# Tuning a minibinder against an SCP domain

The target is an SCP domain-containing protein from Rotaria.

Target sequence: MEHSKSGYGENLYMMSSSVPLTGTHGRDATQSWYDEIKDYNYNKPGFKKGIGHFTQVVWNGSTHLGVGIAFGNHGCNAFVVANYSPPGNYQGQFHENVLQPSH

Starting binder sequence: QPVKVAKTPLEFFKKTGKKLTKKELRAARKAARISKIEDIETLAILFKKYSSLPVKELRRDLQAFLEASEKPPPKPIKAVVEFRALLKKQ

Every structure here, and every gain, loss or tie in binding, is a computational estimate rather than a measurement.

## The binder's helices and loops

Is the Leu58Ile candidate predicted to bind more strongly or more weakly than the starting design, our first template? Binder Leu58, in helix 4, has no lasting contact with the target.

Result: Neither, about on par, so the template stays. Ile58 just grazes target Thr24, and a shifted pose adds contacts with target Val67, Phe71 and Asn83. Exchanging similar side chains at the margin probably matters little.

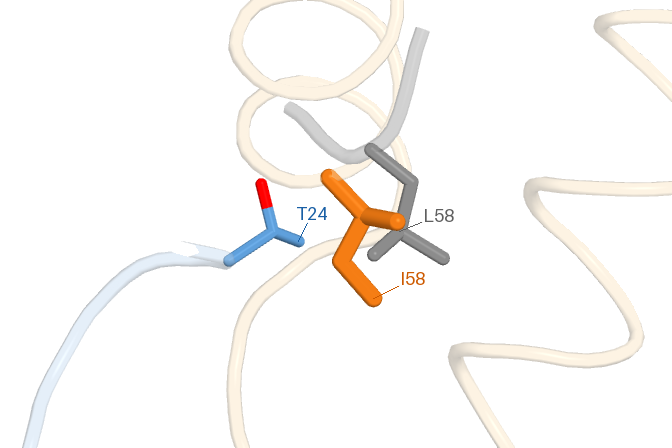
Leu58Ile beside target Thr24, with the old side chain gray, the new one orange and target residues blue. Here and below, any dashes link polar atoms that lie close in one sampled model; only those that persist from model to model count as bonds in the text.

Relative to the template, is a candidate with Thr8Val, Ile37Leu and Ile77Val predicted to be tighter or looser? All three lie in binder loops. Thr8 brushes target Met14 and His53, Ile37 rests on target Leu65, and Ile77 has no regular partner.

Result: Looser, and the mutations are dropped. The candidate has no reliable pose, so there are no new contacts to read. Each change is chemically modest, and the cause is unclear.

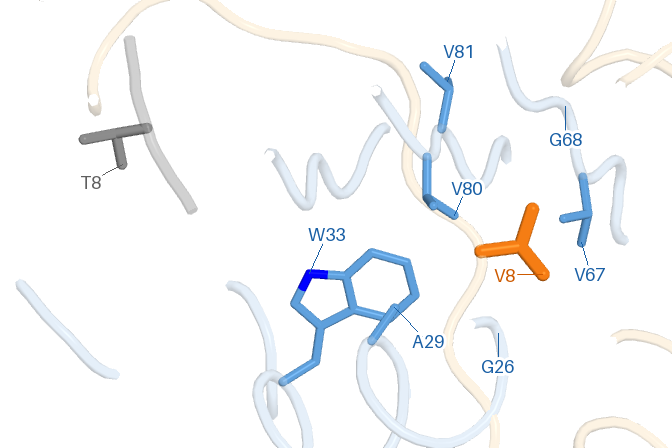
Thr8Val, overlaid on the template's pose, with target Trp33, Val67 and Val80.

Are Ala6Ile, Ala28Tyr and Ile34Trp expected to damage the interface? Binder Ala6, in strand 1, pairs its backbone with target Met14. In helix 2, Ala28 lies against target Ile69, Ala70, Phe79 and Val81, while Ile34 meets target Tyr8, His64, Leu65, Asn83 and Tyr84.

Result: Yes, predicted binding suffers, and the template stays. No convincing complex emerges. All three side chains grow, so crowding is plausible, though it cannot be pinned on one.

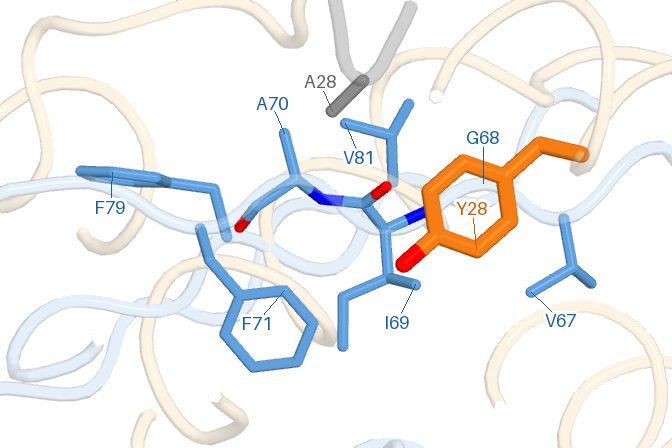
Ala28Tyr, overlaid on the template's pose, with target Ile69, Phe79 and Val81.

What is the predicted verdict on Lys7Glu, Lys18Val and Glu24Lys: tighter, looser or the same? Binder loop residue Lys7 forms a salt bridge with target Glu36 and contacts target Ser32, Trp33 and His53. Lys18, also in a loop, skims target Ser16, Asn73 and Asn77. Glu24, in helix 2, touches target Gly72 and Phe79 and hydrogen-bonds to the Asn73 backbone.

Result: Looser, with no trustworthy pose, so these are set aside. Glu7 would put a negative charge beside target Glu36, a likely liability, although the other mutations may contribute.

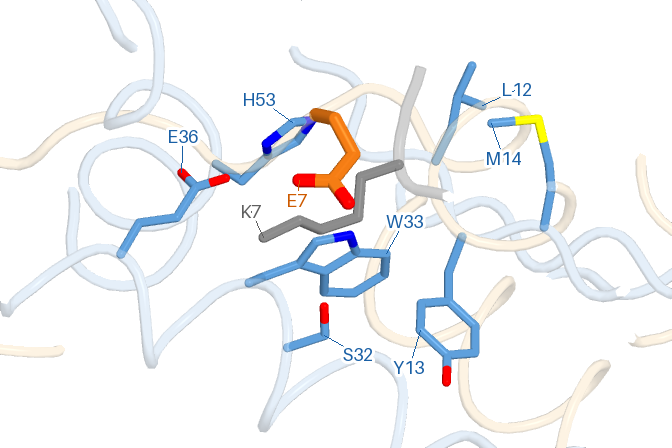
Lys7Glu, overlaid on the template's pose, with target Ser32, Trp33, Glu36 and His53.

## Strand 1 and the hydrophobic contacts

Which direction does predicted binding move with Lys4Ile, Glu24Asp and Leu86Glu? Binder Lys4, in strand 1, pairs its backbone with target Ser16. Glu24 meets target Gly72, Asn73 and Phe79, and Leu86, in helix 5, has no steady partner.

Result: Sharply upward, and this becomes the template. Ile4 keeps the backbone bond, Asp24 retains only Phe79, and Glu86 stays off the interface. The pose shifts, bringing binder Leu25 onto target Phe79 and giving binder Ile37 packing and a backbone bond with target Thr63. Isoleucine favors strands and may steady the pairing, but no mutation can take the credit alone.

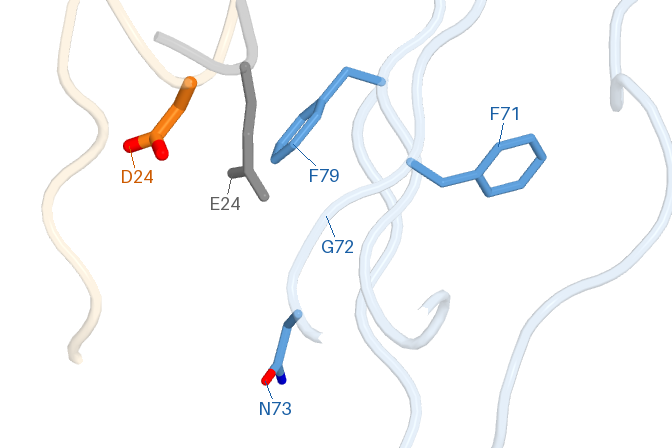
Glu24Asp with target Gly72, Asn73 and Phe79.

Which direction does predicted affinity move with Gln1Lys, Phe12Asp and Ile34Phe? Binder Gln1, at the chain's start, hydrogen-bonds to target Ser18. Phe12, in helix 1, covers target Met14 and Ser16, and Ile34 nestles among target residues including His64, Leu65 and Tyr84.

Result: Steeply downward, so the template stays. The candidate finds no dependable placement. Asp12 would set a charge against a hydrophobic methionine, and Phe34 may be too bulky.

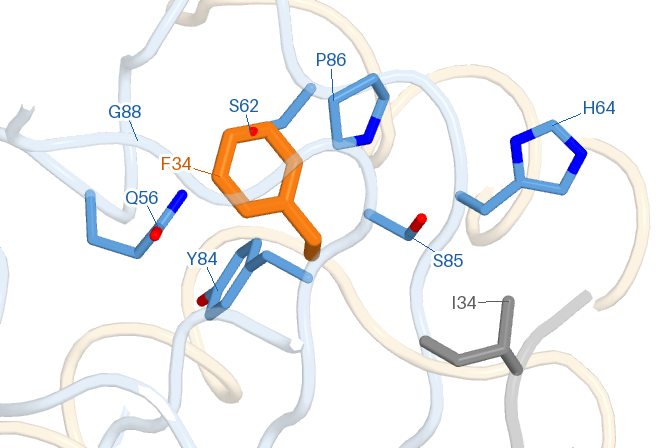
Ile34Phe, overlaid on the template's pose, with target His64, Tyr84 and Ser85.

Is the candidate with Phe47Ala and Phe65Met a stronger or weaker binder in the predictions? Binder Phe47, in helix 3, lies on target Thr24, Val67, Gly68 and Ile69. Phe65, in helix 4, meets target Gly26, Thr30, Trp33, Leu65 and Val67.

Result: Neither, roughly level, and the template is kept. Ala47 loses touch, Met65 only grazes target Leu65, and the shifted pose separates binder Ile37 from target Thr63. The contacts do not explain why shedding so much packing costs so little.

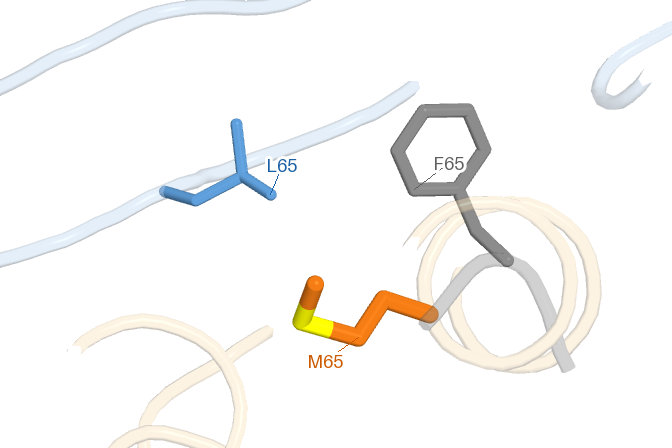
Phe65Met near target Leu65, with the template overlaid on the new pose.

Do Ala6Glu and Tyr50Arg make a tighter or looser predicted binder than the template? Binder Ala6 pairs with the target Met14 backbone, while Tyr50, in helix 3, lightly touches target Ile69.

Result: Much looser, with no credible pose, and both are discarded. Each puts a charge near a hydrophobic target residue, which may be costly.

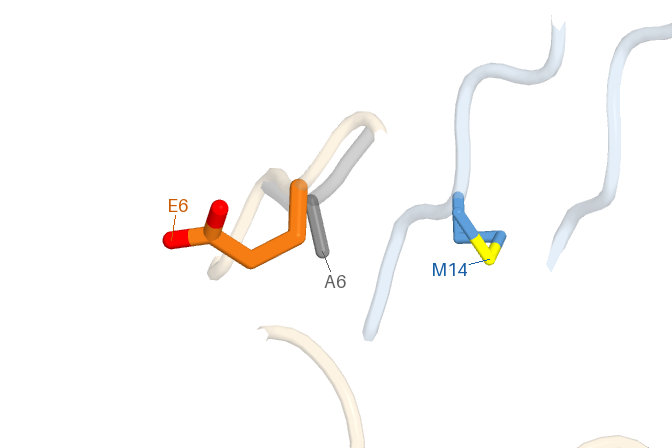
Ala6Glu beside target Met14.

## The charged contacts and nearby packing

Are Arg29Phe and Lys71Val expected to harm the interface? Binder Arg29, in helix 2, forms a salt bridge with target Glu10 and leans on target Val81. Lys71, in helix 4, makes no consistent contact.

Result: Yes, predicted binding suffers badly, and the template stays. No clear pose remains. The lost salt bridge is the natural suspect, though this pair cannot isolate it.

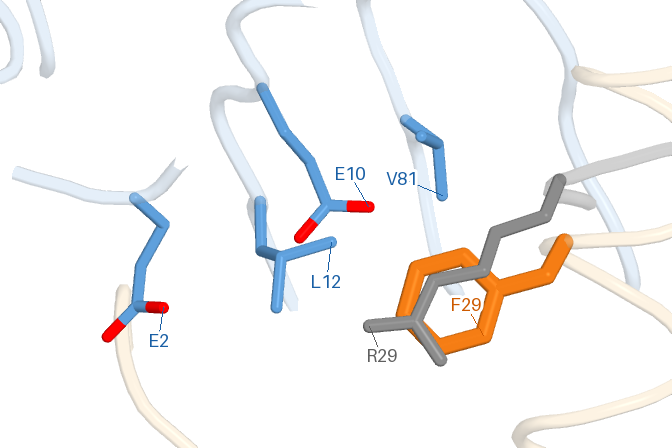
Arg29Phe with target Glu10, Leu12 and Val81.

What is the predicted verdict on Arg29Ile alone: tighter, looser or the same? It replaces the same binder arginine that meets target Glu10 and Val81.

Result: Far looser, again without a reliable pose, so it is dropped. Here position 29 alone is responsible. Isoleucine could in principle pack against Val81, but it offers Glu10 no charge partner, which probably explains the loss.

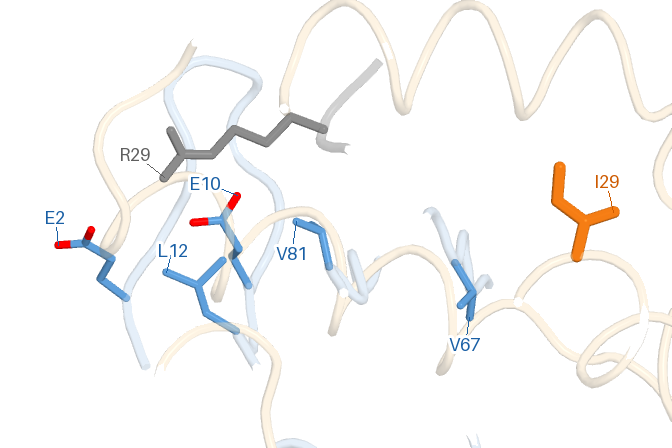
Arg29Ile, overlaid on the template's pose, with target Glu10, Leu12 and Val81.

Which way does predicted binding move with Lys7Arg, Phe12Pro and Lys22Glu? Binder Lys7 bridges to target Glu36, and Phe12 covers target Met14 and Ser16. Lys22, in helix 2, sits near the like-charged target Lys5.

Result: Far downward, and the template stays. The complex cannot be modelled with confidence. Arg7 keeps the charge and Glu22 should ease a repulsion, so suspicion falls on Pro12, which removes a ring and may disrupt helix 1.

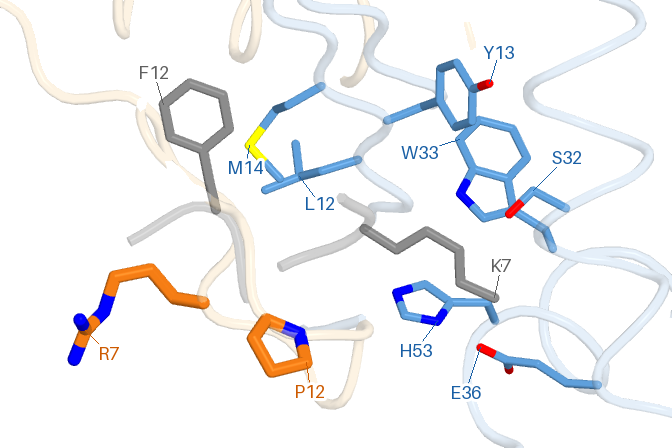
Lys7Arg and Phe12Pro, overlaid on the template's pose, with target Met14, Trp33 and Glu36.

Which way does predicted affinity move with Phe65Met by itself? This binder ring in helix 4 contacts target Gly26, Thr30, Trp33, Leu65 and Val67.

Result: Downward, so Phe65 stays. Met65 merely brushes target Gly26 and Thr30. The pose shifts, and binder Pro9, Leu25 and Ala28 lose target Leu12, Phe79 and Ile69, respectively. The ring seems to fill this site better, yet the same mutation was tolerated alongside Phe47Ala, so its value apparently depends on context.

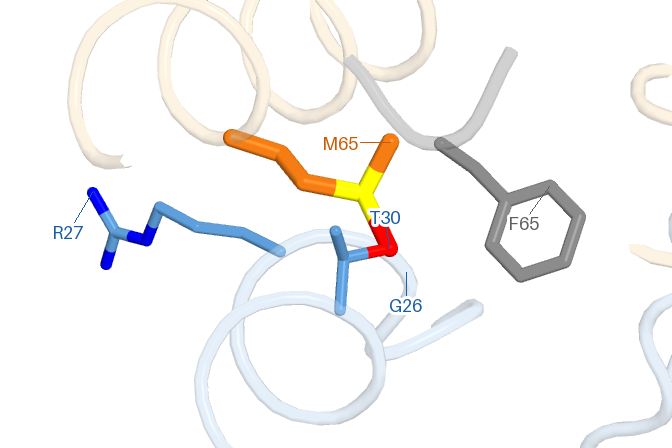
Phe65Met with target Gly26, Arg27 and Thr30, the template overlaid on the new pose.

Is the candidate with Lys7Ile and Ala28Phe predicted to be stronger or weaker than the template? Binder Lys7 engages target Ser32, Trp33, Glu36 and His53, and Ala28 sits close against target Ile69, Ala70, Phe79 and Val81.

Result: Much weaker, and neither is kept. No convincing pose appears. Ile7 cannot form the salt bridge, and Phe28, like the earlier tyrosine, may overfill a tight space. Either could suffice.

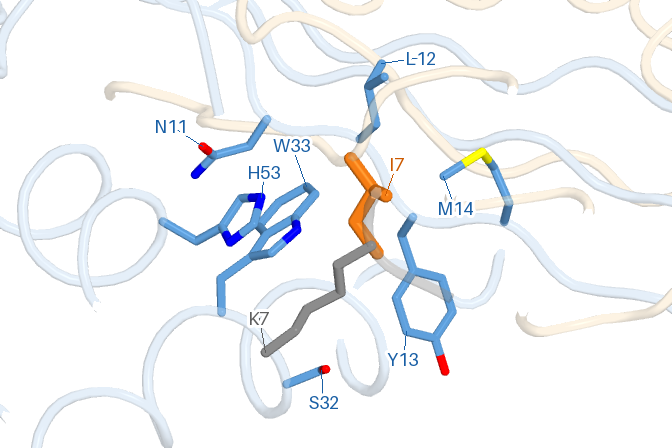
Lys7Ile, overlaid on the template's pose, with target Ser32, Trp33 and His53.

Do Leu20Arg, Leu25Glu and Ala64Tyr give tighter or looser predicted binding? Binder Leu20, in a loop, packs against target Met14 and Phe79. Leu25, in helix 2, shares Phe79, and Ala64, in helix 4, grazes target Arg27.

Result: Far looser, with no dependable pose, so the template stays. Two charges around a hydrophobic patch are a likely cause, though the larger Tyr64 may also interfere.

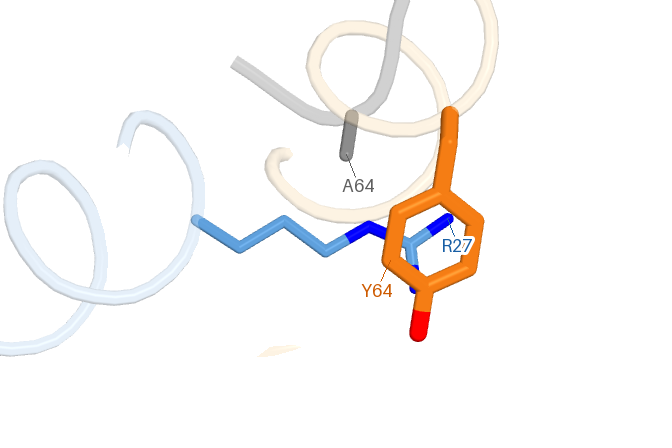
Ala64Tyr, overlaid on the template's pose, beside target Arg27.

## Helix 2, helix 4 and the binder's edges

Are Ala31Leu and Pro72Phe expected to damage the interface? Binder Ala31, in helix 2, rests on target Gly68. Pro72, in helix 4, touches target Tyr34.

Result: No, they are predicted to benefit binding, and both enter the template. Phe72 reaches target Thr30 as well as Tyr34, while Leu31 only skims target Val67, Gly68 and Ile69. In the shifted pose, binder Ala32, Ser35 and Tyr50 gain contacts, while Ala28 and Ile34 lose some. Broader aromatic packing at 72 may help, but the two mutations are not tested separately.

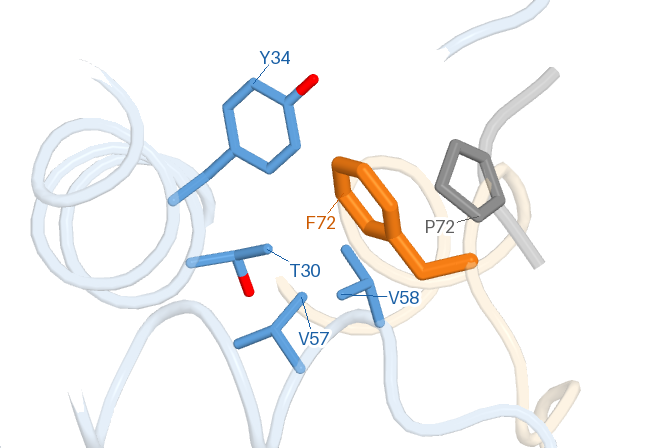
Pro72Phe with target Thr30, Tyr34 and Val58, the earlier template overlaid on the new pose.

What is the predicted verdict on Val5Ile, Arg29Gln and Ser52Asn: tighter, looser or the same? Binder Val5, in strand 1, lies on target Tyr13. Arg29 meets target Glu10 and Val81, and loop residue Ser52 brushes target Gly75.

Result: Looser, and the template stays. Ile5 adds target Met15, and Asn52 loses contact. Gln29 keeps both partners, but its link to Glu10 becomes a neutral hydrogen bond. The missing charge may outweigh the added packing.

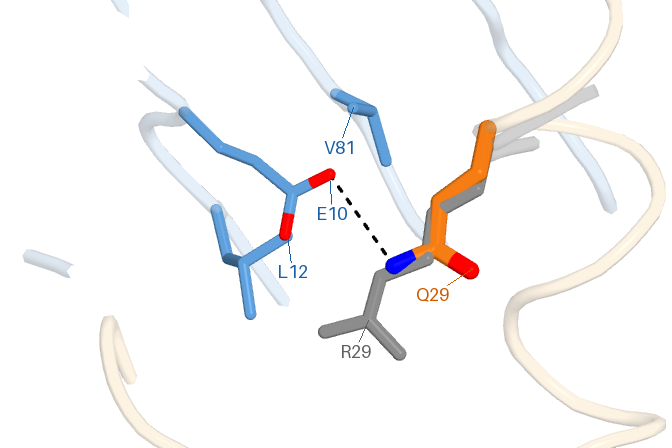
Arg29Gln with target Glu10, Leu12 and Val81.

Which direction does predicted binding move with Arg29Lys? The binder's arginine packs against target Glu10 and Val81 and forms the salt bridge with Glu10.

Result: Upward, making this the template. Lys29 keeps the salt bridge and the Val81 contact. Binder Arg33 gains a backbone hydrogen bond to target Asn83, and binder Ile77 reaches target Ser62 and Tyr84, while binder Phe65 leaves target Gly26. The site appears to want a positive charge, and the slimmer lysine may let its neighbors settle closer.

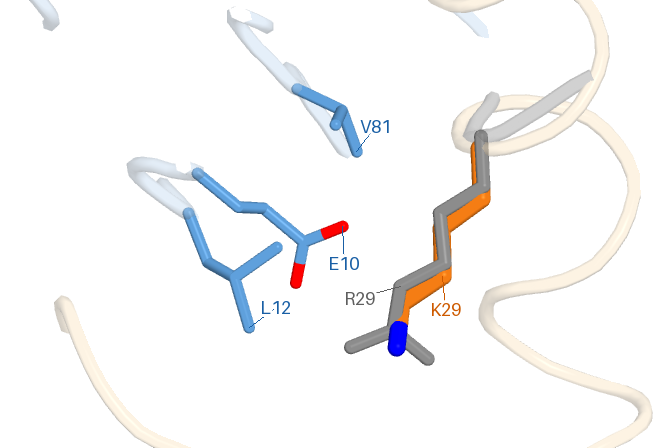
Arg29Lys with target Glu10, Leu12 and Val81.

Which direction does predicted affinity move with Pro2His and Lys89Asn? Binder Pro2, in the opening loop, faintly touches target Ser16 and Ser17. Lys89, in helix 5, has no steady partner.

Result: Sharply downward, so both are dropped. His2 adds a faint touch on target Ser18, and Asn89 still has no partner. These contacts do not account for the loss.

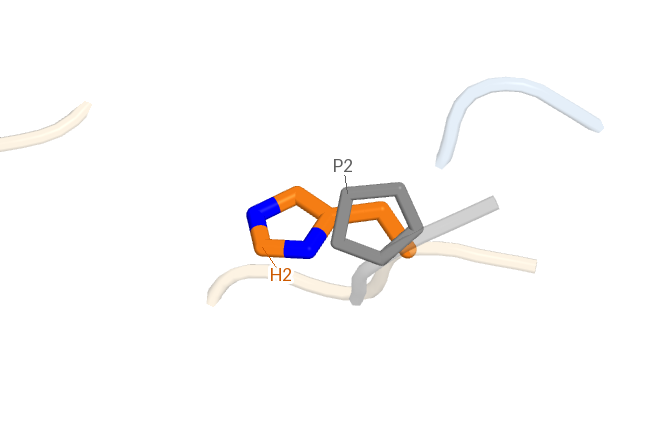
Pro2His, with no target residue near enough to draw.

## The whole interface

The best design carries Lys4Ile, Glu24Asp, Arg29Lys, Ala31Leu, Pro72Phe and Leu86Glu. It is predicted to bind far better than the starting design, with a confidently modelled interface.

Final binder sequence: QPVIVAKTPLEFFKKTGKKLTKKDLRAAKKLARISKIEDIETLAILFKKYSSLPVKELRRDLQAFLEASEKFPPKPIKAVVEFRAELKKQ

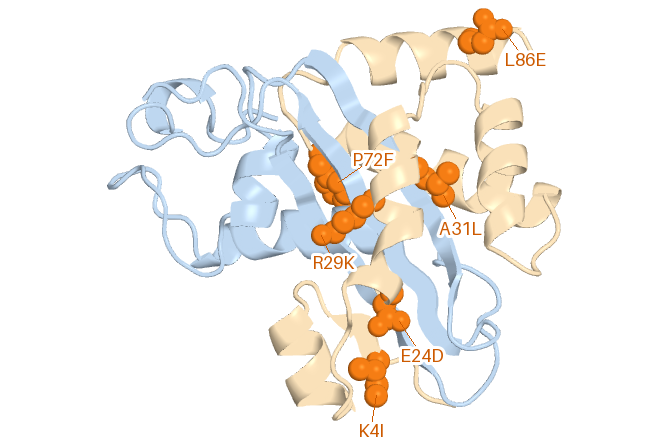
The final complex, with the target pale blue, the binder pale orange and the changed side chains as orange spheres.

## What this target wants

The predictions favor a binder strand that pairs with the target backbone at Met14 and Ser16, here through Ile4 and Ala6. They also favor two positive charges: binder Lys29 facing target Glu10, and binder Lys7 facing target Glu36. Position 29 has the firmer evidence, with lysine ahead of arginine and every candidate lacking the charge falling behind.

Hydrophobic side chains supply much of the rest. Binder Phe12, Leu20 and Leu25 cover target Met14 and Phe79, while small Ala28 and Ala32 fit against target Val81. Binder Phe65 meets target Trp33 and Val67, Phe72 meets target Thr30 and Tyr34, and Ile37 and Ile77 rest on target Leu65.

The predictions lean against aromatic bulk at binder positions 28 and 34, charges at 6, 12, 20 and 25, and proline at 12. These warnings come from combined mutations and remain tentative. The firmest things to avoid are those tested alone: isoleucine at 29 and, with Phe47 in place, methionine at 65.